The target is a putative Fis-like DNA-binding protein from Gammaproteobacteria: MNTAEALMADAPIELTSPITEPTPAASQNQSLRDCVEQAMSNYFKHLDGQSVSAVYDLVMAEVEAPMLEVVMKYTRHNQTKAAQVLGLNRGTLRKKLKQYGLL

The starting binder is an antibody Fv: VH: EVKLHQSGAELVNPGASVKISCKAPGYNITDYDMEWVKQRPGHGLEWIGEIVPYFGKTNYNEKFKDKATFTADTSSNTAYMQLSSLTSDDSAVYYCAKDPFDYWGQGTTVTVSS VL: DIELTQSPSSMYASLGERVTITCKASQDVGRGLNWFQQKPGKSPKTLIYHINWLMDGVPSRFSGSGSGQDYSLIISSLEFEDMGIYYCLQKLNSPYTFGGGTKLELK

The site runs from target E69 to the end of the chain, taking in a polar stretch around H77 and Q79, the helical arginines R90 and R94, and a tail ending in G101, L102 and L103. Numbering is sequential along each chain and follows no antibody scheme. Every structure and binding effect described here is a computed prediction, not a measurement. Each mutant is made from, and compared with, the best design so far, called the baseline.

What does light-chain K91->H do? It is predicted to bind far worse. The CDR-L3 lysine rests against target L103 and hydrogen-bonds to its backbone. The mutant cannot be placed reliably on the target, so what histidine does instead is unclear.

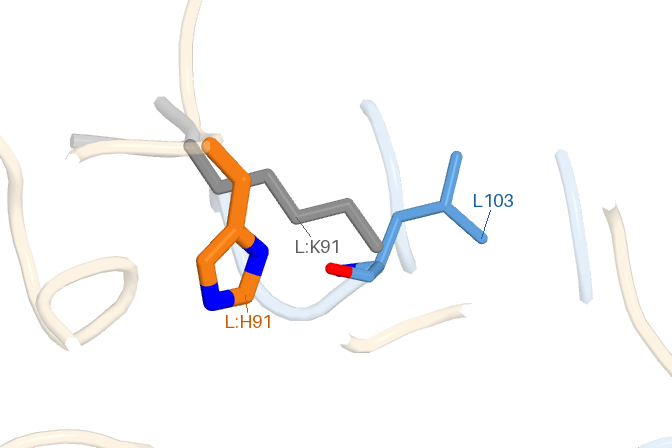
Light-chain K91->H beside target L103, with the mutant overlaid on the baseline pose, the old side chain gray, the new one orange and the target blue. Only one of the repeated predictions is pictured each time, with dashes for its possible hydrogen bonds; the text counts only contacts that most of the models share.

How about heavy-chain D102->N / light-chain L92->Y? The predicted effect is neutral. Heavy-chain position 102 has no lasting contact either way, and the leucine only grazes target G101. The tyrosine finds no partner, and light-chain H50 lets go of target E69 at no evident net cost. The starting design stays.

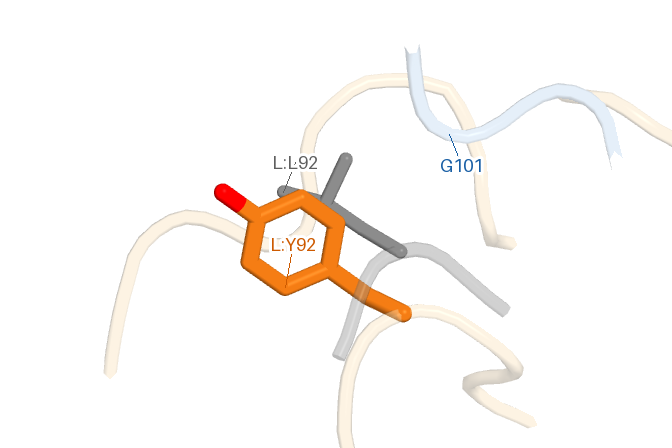
Light-chain L92->Y near target G101.

What happens with light-chain G30->K / W53->N? The pair is favored by the calculation and becomes the baseline. In CDR-L2, a tryptophan lying across target E69, V70 and K73 gives way to an asparagine that hydrogen-bonds to E69 and K73, plausibly a better match for that charged surface. In CDR-L1, the lysine reaches target Y100, where glycine offered nothing. Next door, light-chain R31 and G32 gain backbone-to-backbone hydrogen bonds with target Y100 and G101, although light-chain H50 loses target E69. Either mutation, or both, could be responsible for the gain.

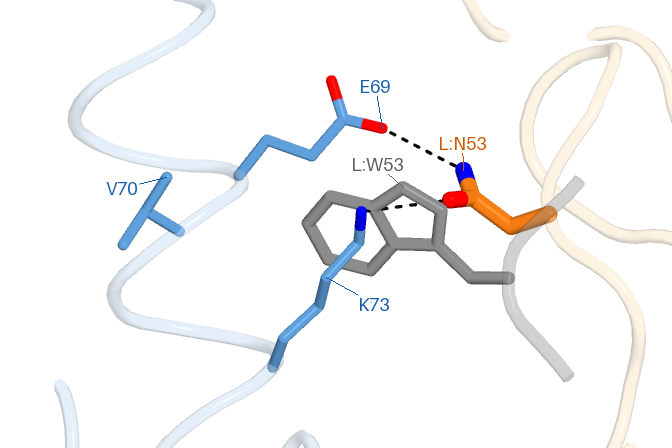
Light-chain W53->N with target E69, V70 and K73.

How does heavy-chain D33->T fare? The predicted effect is negative. The CDR-H1 aspartate forms a salt bridge with target R94 and a hydrogen bond with target Q79. Threonine manages only a hydrogen bond to the arginine, which also loses contact with heavy-chain V52. The negative charge seems to matter here.

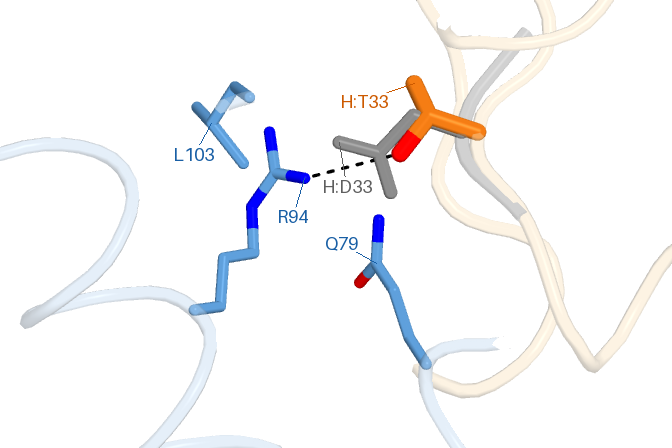
Heavy-chain D33->T with target Q79, R94 and L103.

What about heavy-chain Y54->D? This mutant is predicted to bind worse. Like the CDR-H2 tyrosine, the aspartate sits against target R90, and it even adds a salt bridge. But heavy-chain D33 loses its hydrogen bond to target Q79, and heavy-chain F55 comes away from target G91. Those losses may outweigh the new charge pair.

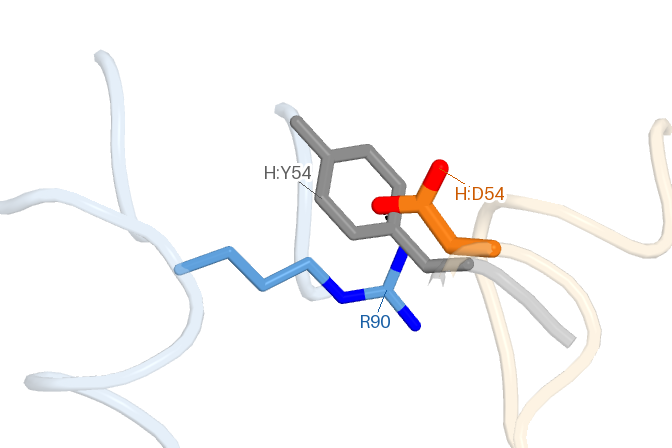
Heavy-chain Y54->D beside target R90.

Where does heavy-chain D99->Q lead? It is predicted to bind better and is carried forward. The CDR-H3 aspartate has no stable partner on the target, whereas glutamine hydrogen-bonds to the backbone of target H77 and both touches and hydrogen-bonds to target Q79. Glutamine is longer and can donate hydrogen bonds as well as accept them, which probably suits this polar patch.

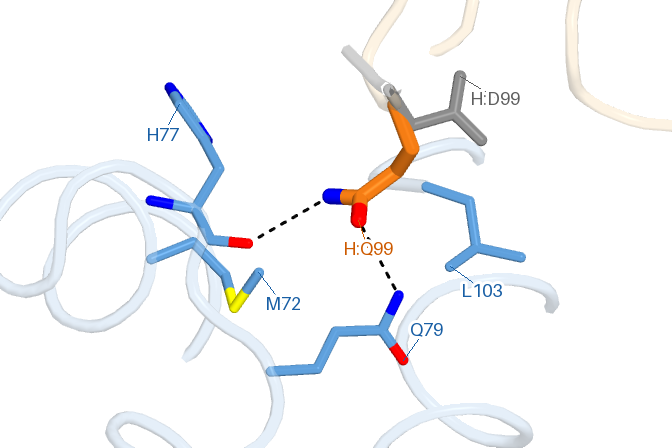
Heavy-chain D99->Q among target M72, H77, Q79 and L103.

What does heavy-chain D102->N / light-chain L92->Y do on this baseline? The calculation is again indifferent, and the pair is left behind. Heavy-chain position 102 skims target H77 before and after, while light-chain position 92 only brushes the region from target K98 to G101. Both lie at the fringe of the interface.

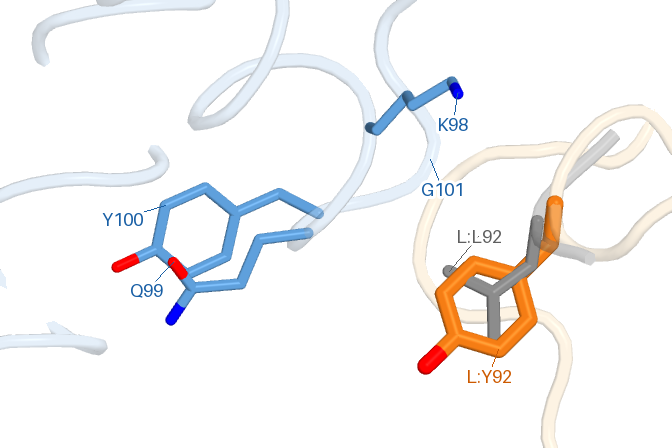
Light-chain L92->Y near target K98, Q99, Y100 and G101.

And heavy-chain D33->Q / V52->Y? The calculation strongly disfavors it. Glutamine keeps the hydrogen bond to target Q79 and reaches target L103, but the salt bridge to target R94 is gone. Tyrosine leans on that arginine as valine did. The lost charge is a likely contributor, though the added bulk at position 52 may share the blame.

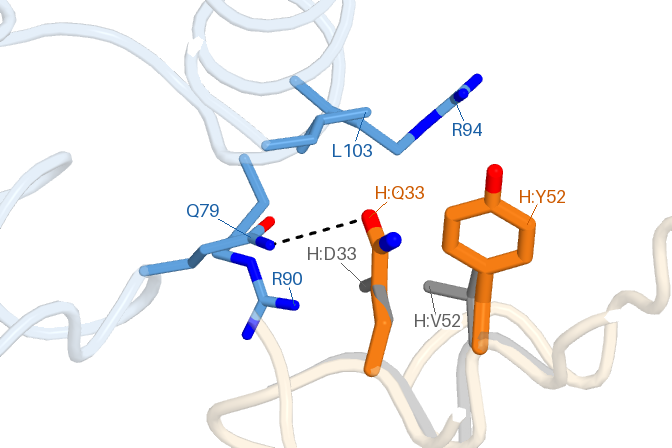
Heavy-chain D33->Q / V52->Y with target Q79, R90, R94 and L103.

How does light-chain K91->H behave at this stage? Predicted binding is essentially unchanged, and the baseline keeps its lysine. That lysine now touches target L103 without a hydrogen bond. Histidine bonds to the L103 backbone, while light-chain H50 loses its bond to target L102, perhaps an even trade. The same mutation was very costly in the starting design, so its effect appears to depend on the surrounding interface.

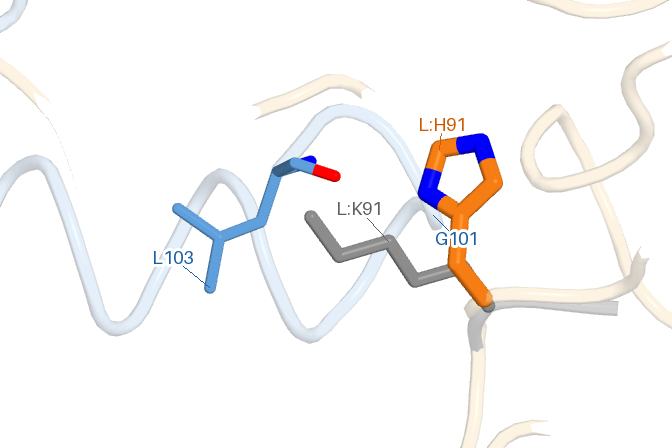
Light-chain K91->H with target G101 and L103.

What comes of heavy-chain F55->D? The prediction hardly moves, and the baseline stands. The CDR-H2 phenylalanine lies against target R90 and G91, while aspartate makes no persistent contact. Meanwhile, heavy-chain K57 no longer sits near the similarly charged target R94, and light-chain H50 gains a hydrogen bond to the backbone of target L103. These changes may offset the lost packing.

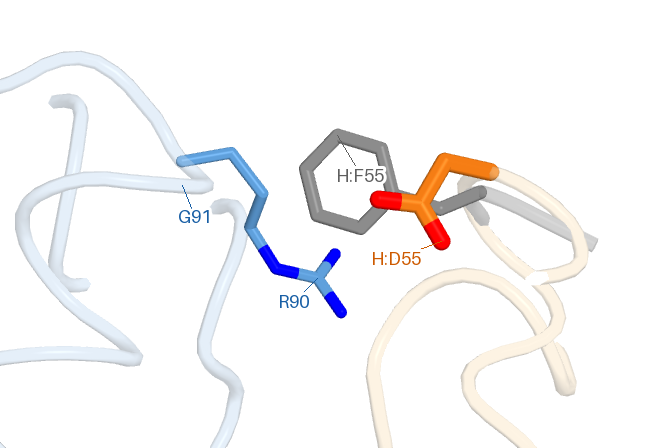
Heavy-chain F55->D near target R90 and G91.

What is the effect of heavy-chain Q99->F / light-chain K30->G? The predicted effect is strongly negative. Phenylalanine cannot make the glutamine's side-chain hydrogen bonds to target H77 and Q79, and glycine gives up the contact with target Y100. The backbone bonds from light-chain R31 and G32 vanish too, as does the bond from light-chain N53 to target E69. Contacts from both earlier gains unravel together, so the cost cannot be divided between the mutations.

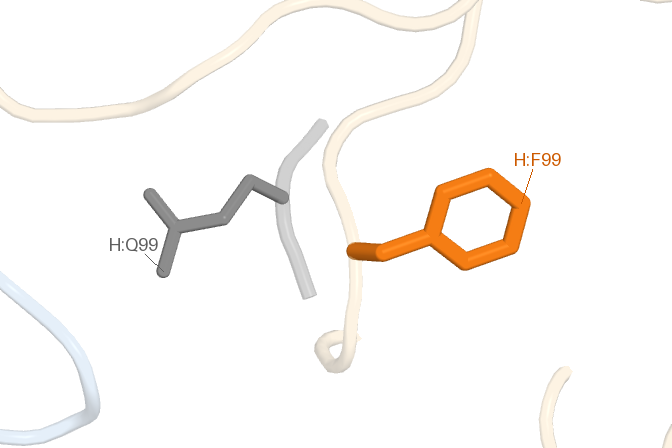
Heavy-chain Q99->F, with the old binder overlaid on the new pose and no target residue close enough to draw.

How does light-chain L92->E turn out? It is predicted to bind much worse. Neither side chain does more than graze the target, so direct contacts explain little. Elsewhere, light-chain R31 loses its backbone bond to target Y100, heavy-chain Q99 sits less snugly against target Q79, and heavy-chain K57 approaches the positive target K98. The new charge may be shifting the wider interface.

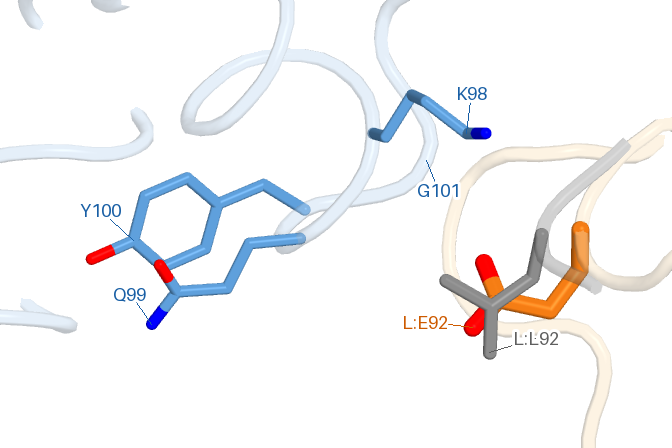
Light-chain L92->E near target K98, Q99, Y100 and G101.

What follows from light-chain G32->F / H50->P? This pair is disfavored by the calculation. Phenylalanine spreads over target Q99, Y100 and G101 but lacks the glycine's backbone bond to G101. Proline still touches target L102 but cannot donate the histidine's hydrogen bond. The salt bridge from light-chain R31 to target E69 also goes, along with packing by light-chain K30 and heavy-chain Q99. The new packing, and a bond from light-chain K91 to target L103, apparently fail to compensate.

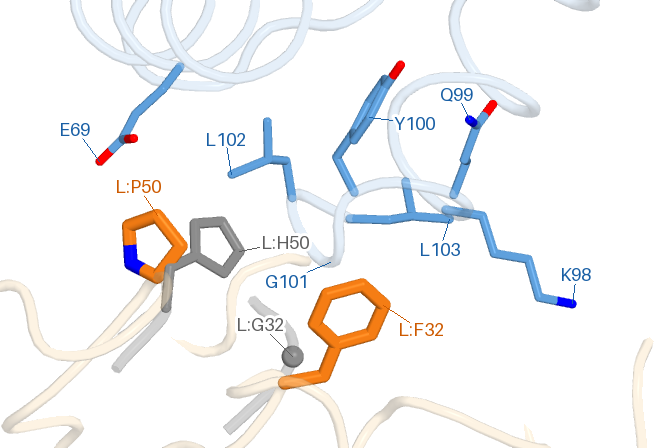
Light-chain G32->F / H50->P with target E69 and K98 through L103.

How about heavy-chain V52->F / light-chain L92->P? Predicted binding is worse. Phenylalanine takes over the valine's contact with target R94, and proline settles against target G101, but light-chain H50 loses its bond to the backbone of target L102. That loss was tolerated in an earlier mutant, so the contacts give no clear explanation.

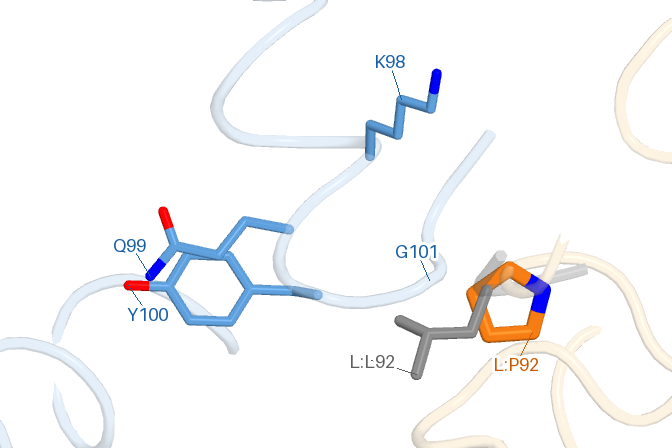
Light-chain L92->P near target K98, Q99, Y100 and G101.

What does heavy-chain D33->P / Q99->N bring? The pair is heavily disfavored by the calculation. In the baseline, these positions engage target R94, Q79 and H77, but the mutant yields no trustworthy structure to compare. Proline removes the charge and constrains the backbone, while asparagine shortens the amide's reach, and either could plausibly hurt.

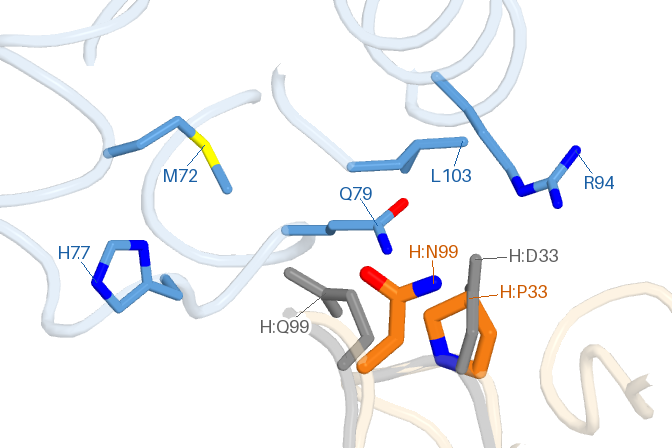
Heavy-chain D33->P / Q99->N overlaid on the baseline pose, with target M72, H77, Q79, R94 and L103.

The best design overall carries heavy-chain D99->Q and light-chain G30->K / W53->N. Its interface is modelled with confidence, and it is predicted to bind far better than the start: VH: EVKLHQSGAELVNPGASVKISCKAPGYNITDYDMEWVKQRPGHGLEWIGEIVPYFGKTNYNEKFKDKATFTADTSSNTAYMQLSSLTSDDSAVYYCAKQPFDYWGQGTTVTVSS VL: DIELTQSPSSMYASLGERVTITCKASQDVKRGLNWFQQKPGKSPKTLIYHINNLMDGVPSRFSGSGSGQDYSLIISSLEFEDMGIYYCLQKLNSPYTFGGGTKLELK

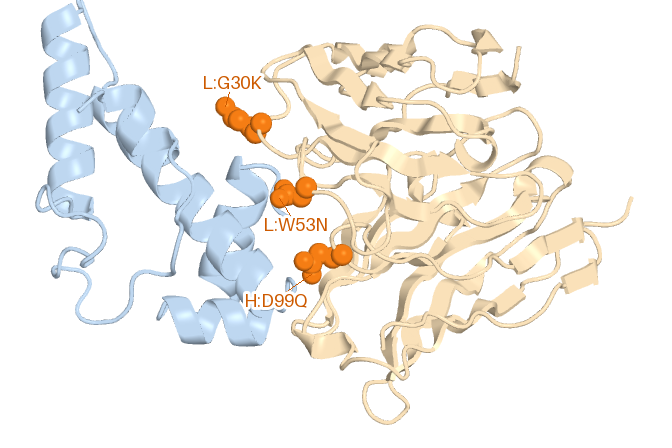
The final complex, with the target pale blue, the binder pale orange and the side chains that differ from the start as orange spheres.

So what does this target want? On the heavy chain, the predictions favor an acid at position 33, which joins E50 in pairing with target R94, and a glutamine at position 99 to hydrogen-bond with target H77 and Q79. They prefer tyrosine to aspartate at position 54, against target R90, while the ring at position 55 appears replaceable.

On the light chain, they favor K30 against target Y100 together with a small, polar N53 facing target E69 and K73. Keeping R31, G32 and H50 preserves hydrogen bonds to the backbone of the target's tail. The predictions argue against neutralizing heavy-chain D33 or placing glutamate at light-chain position 92. Bulky rings at heavy-chain 52 or light-chain 32, and the prolines tried in the binding loops, also look unpromising, though each was seen only alongside another mutation.